# Reshaping a nanobody against a MerR family regulator

The target is a MerR family transcriptional regulator from Calditrichota, possibly a single domain of it: MDGKEGNGFLRVKEVCELVGITPHTLRYWEKEFSDHLVPRRSAGGHRLYDDHHVRLLLEIKHLLKKELYSIQGARKKLATRRVGFGEKKVEGR

The starting binder is a nanobody of 124 residues: QVQLVESGGGLVQAGGSLRLSCAASERISSFLLMGWFRQAPGKEREFVAAILVKFGSADYADSVKGRFTISRDNNKNTISLQMNSLKPEDTAVYYCAAVRIGGDIYVEEDYKHWGQGTQVTVSS

The two are predicted to dock like this:
Amino acid sequence: MDGKEGNGFLRVKEVCELVGITPHTLRYWEKEFSDHLVPRRSAGGHRLYDDHHVRLLLEIKHLLKKELYSIQGARKKLATRRVGFGEKKVEGR
Amino acid sequence: QVQLVESGGGLVQAGGSLRLSCAASERISSFLLMGWFRQAPGKEREFVAAILVKFGSADYADSVKGRFTISRDNNKNTISLQMNSLKPEDTAVYYCAAVRIGGDIYVEEDYKHWGQGTQVTVSS
Repeated sequence: MDGKEGNGFLRVKEVCELVGITPHTLRYWEKEFSDHLVPRRSAGGHRLYDDHHVRLLLEIKHLLKKELYSIQGARKKLATRRVGFGEKKVEGR
Repeated sequence: QVQLVESGGGLVQAGGSLRLSCAASERISSFLLMGWFRQAPGKEREFVAAILVKFGSADYADSVKGRFTISRDNNKNTISLQMNSLKPEDTAVYYCAAVRIGGDIYVEEDYKHWGQGTQVTVSS
């Protein structure tokens, strides 16, 4: 964990630009990977994304685009991950 | 045009420490990822560490976990690699690298911006 500098939250437009996906794709992945990809909400109801979400989105993108997993295959792969992308902060955290 | 300039390399005895720095010619907040790769003589370049610049969270190659720490300094437009408990196997040219959007943290081909490297030599 890199300290408490700022909120570290992104909104839909920011996270999509950063990860390199469309908002349509983001919503699709939120539905298909709902066991893992659950955005936070602001007081005003806006979707908020933190570093865990960004790491997870990069991992989903990798599995689907480079490893060519199906959605179901990617779900199974995420369920078995212990380290690397999507690893919780710890174990530690 | 983005420039990345590494510094801090040198000769150090096994068990010692070094701190590498990478200065960027623009604000590092414009990048998704910045990181370090290294290339030992006769070997392929390999991933060492990377940081999600906006959040400051990091990932490491297994061979350096617990010994190396990557960090960022938005004010100085730098990332750093603190290298502790150095081993002769850490001897390599260390390269700073960055990518603006997308990319696989571990895949060097996804990093579009590279420094020229700084030599780290660990003697026994």

Residues are numbered sequentially along each chain, without an antibody numbering convention. All structures and outcomes here are computed, and none has been confirmed by experiment.

The site is largely helical. Target L18, V54 and L58 offer hydrophobic surface, as does L10 in a neighbouring loop, while D51, R55, H62 and K66 supply polar groups. The binder's CDR2 covers target L10, D51, V54 and R55, and its CDR1 residue L32 rests against target L18 and L58. CDR3 reaches target L18, H62 and K66.

Each variant is compared with its parent, the best design up to that point. A substitution is carried forward only if it improves on that parent.

## 1. I101R

Carrying I101R, the binder forms a predicted interaction with the target that roughly matches the parent's. In CDR3, I101 lies against target L18. Arginine only grazes L18 and E17, and the binder settles into a different position. Although E17 offers an opposite charge, no salt bridge appears. The isoleucine contact seems dispensable, but replacing it brings no gain, so I101 stays.

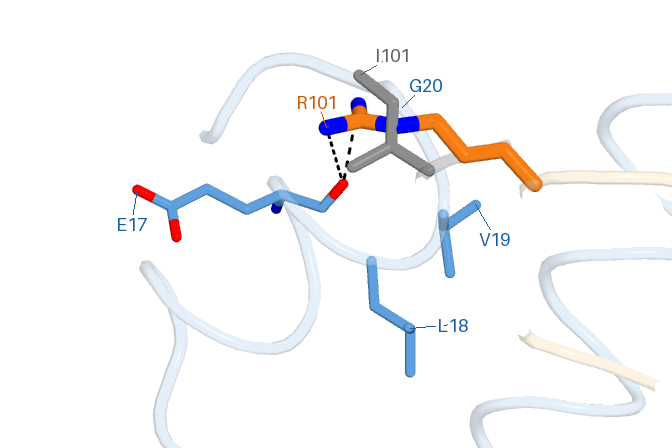
I101R beside target E17, L18, V19 and G20, with the old side chain in gray, the new one in orange and target residues in blue. Only one of the repeated predictions is pictured each time, with dashes for its possible hydrogen bonds; the text goes by what most predictions agree on, which may be fewer bonds.

## 2. R100Y

Under R100Y, predicted binding to the target is essentially unaffected. The CDR3 arginine makes only glancing contact with target L18, and tyrosine does the same, though the binder moves. An aromatic ring could bury hydrophobic surface, but this position apparently offers it too little to cover. The parent is kept.

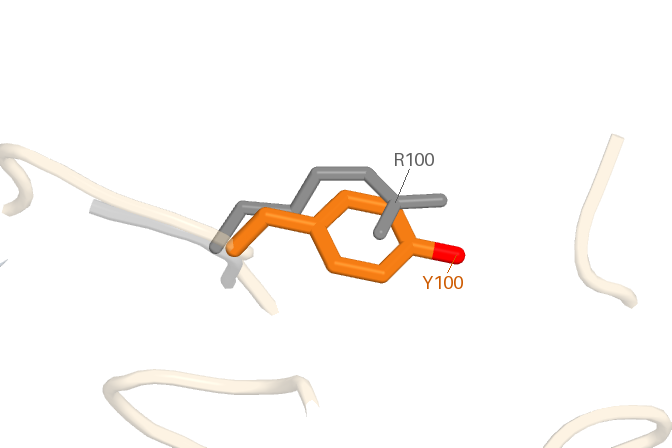
R100Y in close-up, with no target residue near enough to be drawn.

## 3. S57K

Following S57K, the modelled complex with the target is less stable. In CDR2, S57 sits against target D51 and forms a hydrogen bond to it. With lysine, no reliable binding arrangement emerges. A positive charge near an aspartate looks attractive, but a long side chain probably cannot fit where a short hydroxyl does, and nearby target R55 may repel it. S57 is retained.

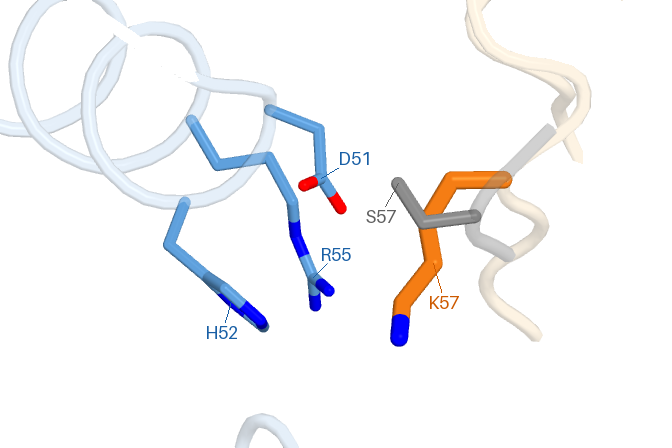
S57K with target D51, H52 and R55.

## 4. I105A

In silico, the I105A variant's affinity is on par with the parent's. Neither isoleucine nor alanine at this CDR3 position touches the target consistently, yet the binder repositions. Binder D59 gains a salt bridge with target K88, while the A58 backbone loses its hydrogen bond to target R55 and D104 leaves target H62. These changes may offset one another, and the substitution is set aside.

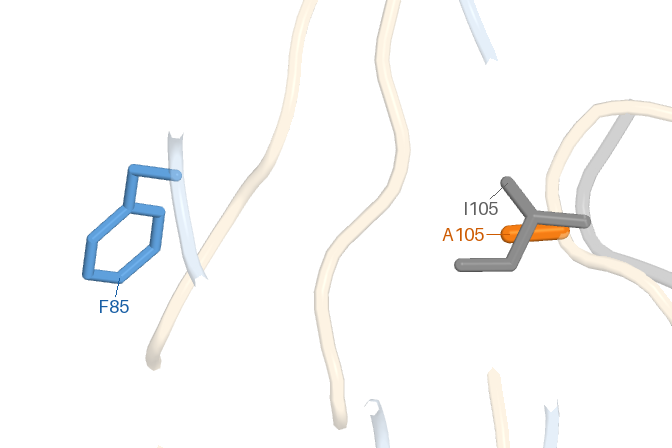
I105A near target F85.

## 5. G103E

Carrying G103E, the binder forms a predicted interaction that is far stronger than the parent's. The CDR3 glycine only brushes target L58, and the glutamate has no lasting partner on the target. Instead the binder reorients, bringing its V107 against target H62. It also gives up contacts between L52 and target R55 and between K54 and target L10, along with the backbone hydrogen bond from G102 to target L18.

These contacts do not explain so large a gain. One possibility is that replacing a flexible glycine restricts CDR3 to a more useful shape. The G103E variant becomes the parent.

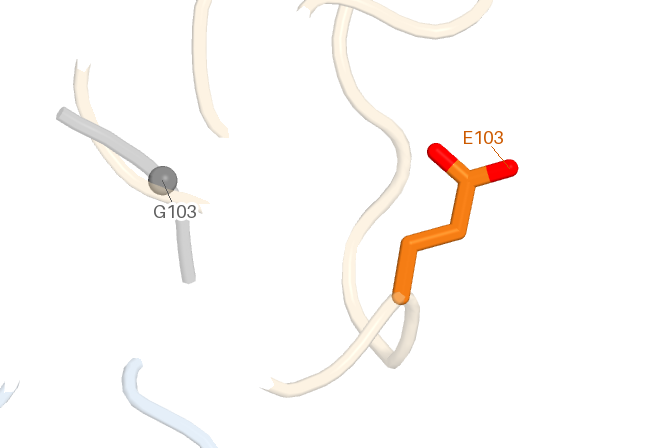
G103E with the parent overlaid on the variant's pose, where no target residue is near enough to be drawn.

## 6. L52T

Under L52T, predicted binding is much worse. The CDR2 leucine rests against target V54, pairing two hydrophobic side chains. Threonine is shorter, polar and branched next to the backbone, and the variant cannot be placed on the target with confidence. It probably leaves V54 poorly covered while putting a hydroxyl into nonpolar surroundings. L52 stays.

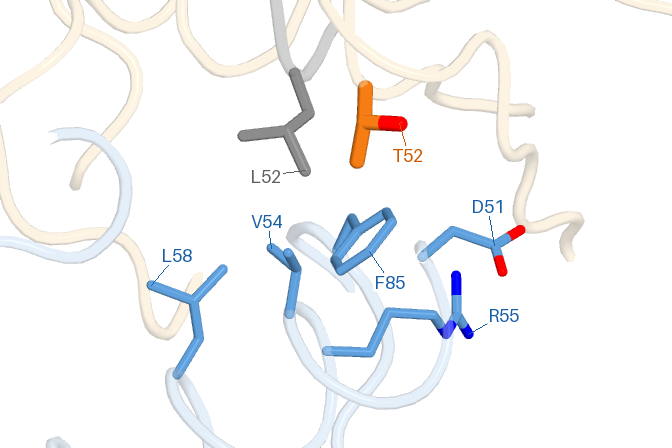
L52T among target D51, V54, R55, L58 and F85.

## 7. L52I

Following L52I, the modelled complex is less stable. Isoleucine keeps leucine's size and hydrophobicity, but it meets target R55 and F85 in place of V54. Framework residue F47 also gains contact with target E87, without making up the difference.

Isoleucine and threonine both branch at the beta carbon, one atom earlier than leucine. Their shared decline suggests that shape matters here, and the larger loss with threonine suggests that hydrophobic bulk matters too. The parent keeps its leucine.

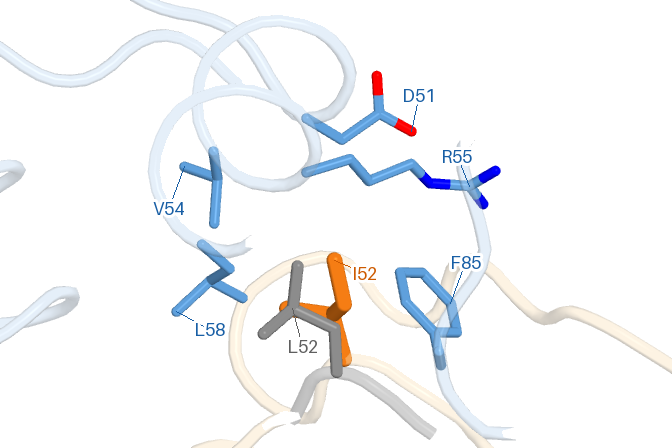
L52I among target D51, V54, R55, L58 and F85.

## 8. V107A

In silico, the V107A variant's affinity is comparable to the parent's. The CDR3 valine lies against target H62, whereas alanine meets target K88. Meanwhile binder D104 forms a salt bridge with target K61, and I105 settles against target L58. The loop appears able to compensate for the smaller side chain, but with no net benefit V107 remains.

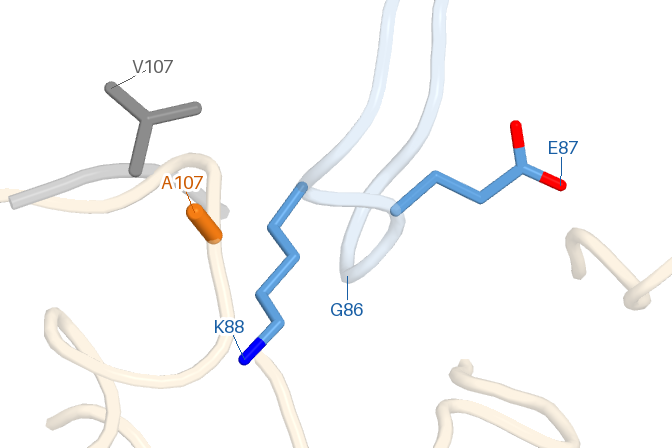
V107A beside target G86, E87 and K88, with the parent overlaid on the variant's pose.

## 9. V107T

Carrying V107T, the binder forms a predicted interaction about as strong as the parent's. Threonine resembles valine in shape, with a hydroxyl replacing a methyl group. The contact with target H62 becomes slight, and target K66 is only skimmed. Together with the alanine result, this suggests that valine's contact with H62 contributes little in this parent, which is again kept.

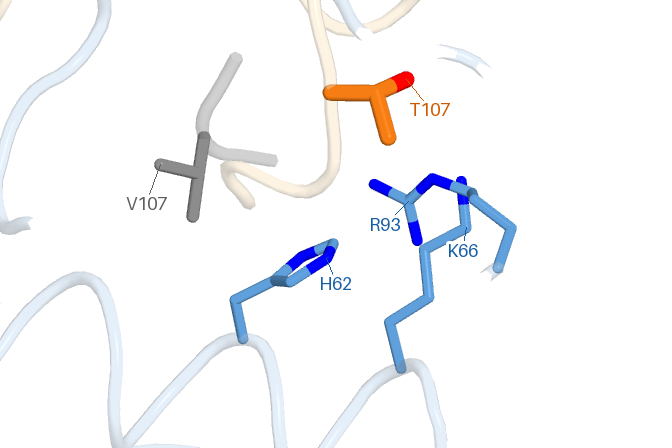
V107T beside target H62, K66 and R93, with the parent overlaid on the variant's pose.

## 10. E109G

Under E109G, predicted binding is largely unchanged. Removing the CDR3 glutamate breaks its salt bridge with target K66, and the glycine instead forms a backbone hydrogen bond with target K88. Binder V107 leaves target H62.

The framework also engages the target's C-terminal loop: binder F37 meets target E87, R45 forms a salt bridge with that same glutamate, and F47 meets target F85. One set of contacts seems to substitute for another, and E109 is retained.

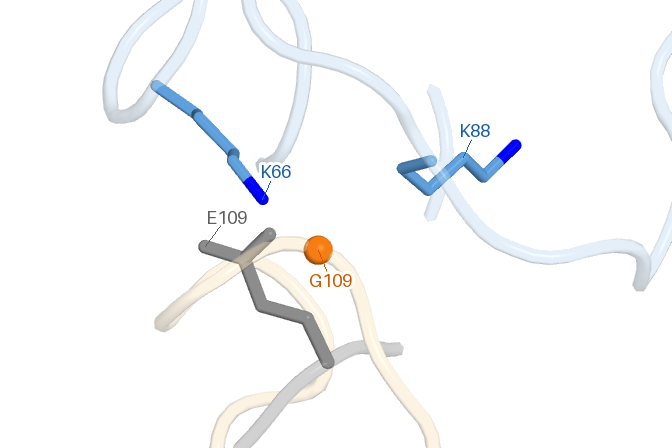
E109G with target K66 and K88.

## 11. I105G

Following I105G, the modelled complex is more stable. The isoleucine only grazes target K61, and the glycine only grazes target L58, so the gain probably arises elsewhere. As the binder adjusts its position, its D104 forms a salt bridge with target K61, Y106 meets target E59, and F47 meets target E87.

Glycine may allow a backbone turn that places its neighbours better. Alanine, which lacks that freedom, makes no difference in variant 4, although that comparison is made without G103E. I105G joins G103E in the new parent.

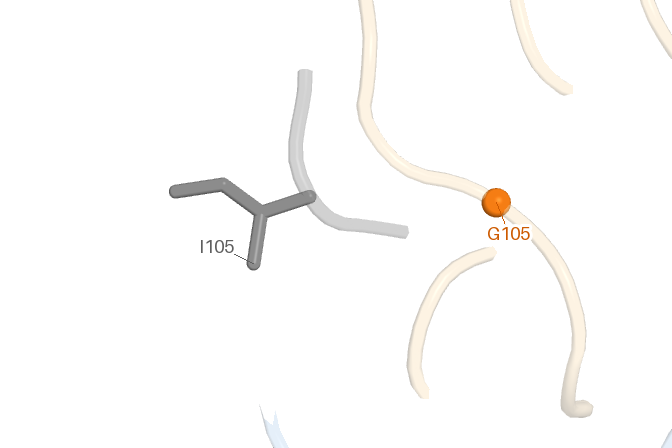
I105G with the parent overlaid on the variant's pose, where no target residue is near enough to be drawn.

## 12. Y106D

In silico, the Y106D variant's affinity falls far below the parent's. The CDR3 tyrosine lies across target L58, E59 and H62 on one helix. With aspartate, the prediction yields no dependable docking. The substitution removes a broad nonpolar surface and would bring a negative charge close to E59, either of which could account for the loss. It is not carried forward.

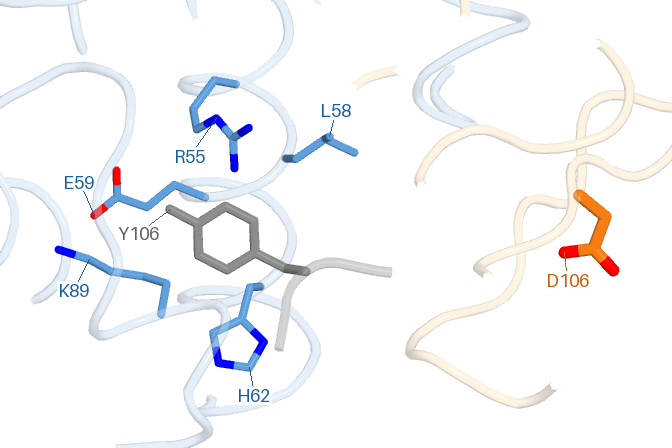
Y106D near target R55, L58, E59, H62 and K89, with the variant overlaid on the parent's pose.

## 13. L32R

Carrying L32R, the binder forms a predicted interaction similar in strength to the parent's. The CDR1 leucine contacts target L18 and L58. Arginine keeps both contacts, presumably through its aliphatic stem, and adds a hydrogen bond to the L18 backbone. Elsewhere, binder V107 loses touch with target K89. The extra hydrogen bond brings no net advantage, perhaps because partly burying a charge has a cost, and L32 stays.

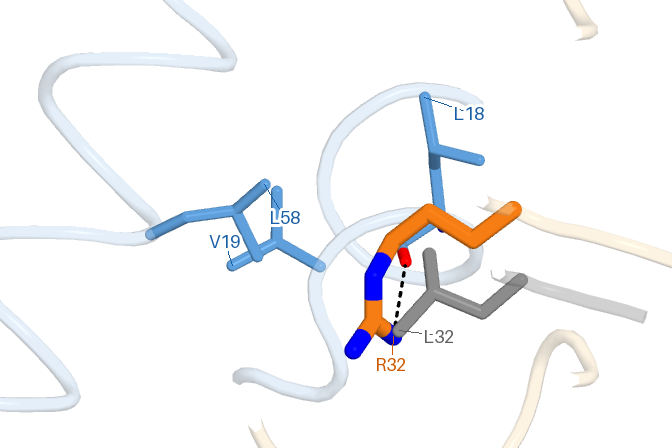
L32R against target L18, V19 and L58.

## 14. F55Y

Under F55Y, predicted binding is far worse. In CDR2, F55 nestles among target G8, L10, D50, D51 and V54. Tyrosine adds only a hydroxyl, yet the variant finds no convincing position on the target. The likely reason is that the ring fits closely, leaving the added group without room or a hydrogen bonding partner. F55 is retained.

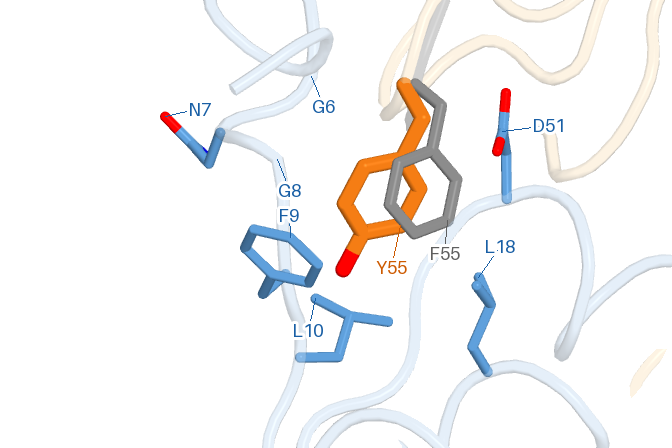
F55Y near target G6, N7, G8, F9, L10, L18 and D51, with the variant overlaid on the parent's pose.

## 15. Y106L

Following Y106L, the modelled complex is more stable. Tyrosine contacts target L58, E59 and H62. Leucine gives up L58, keeps E59 and H62, and reaches target V83 and F85, while its backbone forms a hydrogen bond with that of target G86.

Position 106 now links the helix to the target's C-terminal segment. Read alongside the aspartate result, this suggests a need for nonpolar surface, with compact leucine fitting between the two elements better than a ring. Y106L is added to the parent.

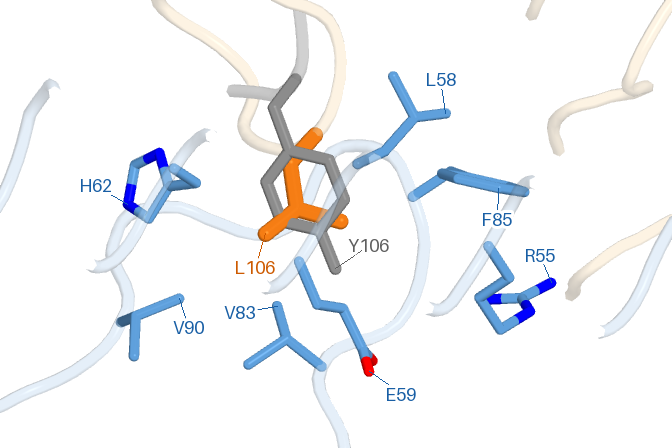
Y106L among target R55, L58, E59, H62, V83, F85 and V90.

## 16. E108Q

In silico, the E108Q variant's affinity is level with the parent's. The CDR3 glutamate lies against target K88, forms a salt bridge with it, and shares a backbone hydrogen bond with target E87. Glutamine keeps only the backbone bond.

In the framework, binder E44 takes up a salt bridge with K88, while R45 loses its backbone hydrogen bond to that lysine. Binder F55 also gains contact with target G8. The alternative acidic partner may explain why the charge at 108 is dispensable. The parent is kept.

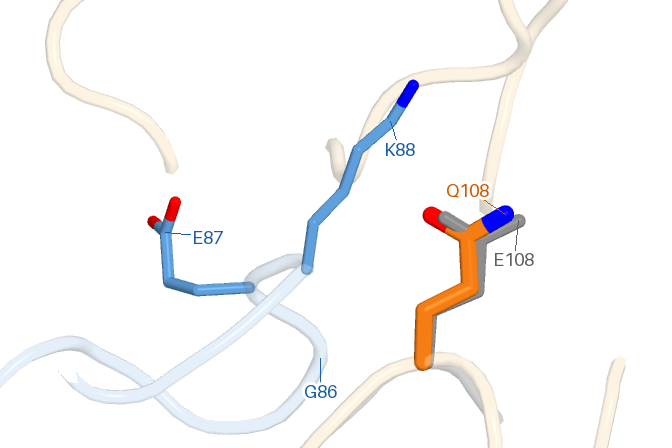
E108Q beside target G86, E87 and K88.

## The resulting design

The best design is G103E+I105G+Y106L, with all its substitutions in CDR3. Its interface is modelled with confidence, and its predicted binding is far better than that of the starting nanobody.

Its sequence is: QVQLVESGGGLVQAGGSLRLSCAASERISSFLLMGWFRQAPGKEREFVAAILVKFGSADYADSVKGRFTISRDNNKNTISLQMNSLKPEDTAVYYCAAVRIGEDGLVEEDYKHWGQGTQVTVSS

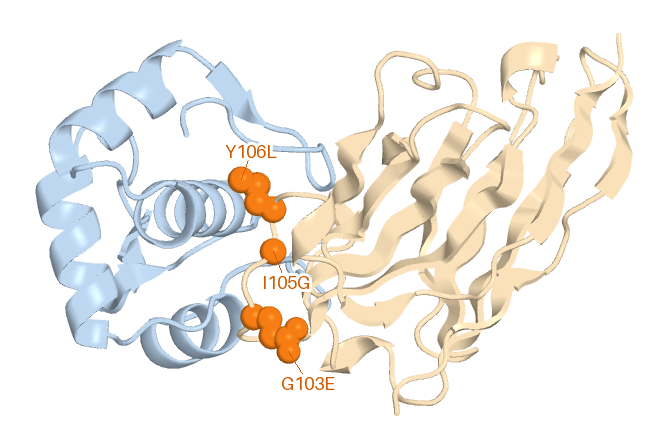
The whole final complex, with the target in pale blue, the binder in pale orange and the side chains that differ from the start as orange spheres.

## What the target wants from a binder

The predictions favor a closely fitted CDR2. Binder L52 covers target D51, V54 and F85, F55 sits among target L10, D50, D51 and V54, and S57 supplies a small hydrogen bond donor for target D51. Beta branching at 52, a ring hydroxyl at 55 and lysine at 57 are all best avoided.

In CDR3, they favor leucine at 106, between target E59 and H62 on one side and V83 and F85 on the other, and they strongly disfavor aspartate there. Glutamate at 103 and glycine at 105 appear to help through loop shape more than direct contact. The resulting interface also sets framework F37 and F47 against the target's C-terminal loop.

Acidic binder residues D104, E108, E109 and D110 complement target K61, K66 and K88, although the charge at 108 or 109 can be removed singly with little predicted effect. Positions 32, 100, 101 and 107 also tolerate the substitutions tried. The predictions therefore favor preserving the fit at 52, 55, 57 and 106, with the neighbouring CDR3 residues chosen to support it.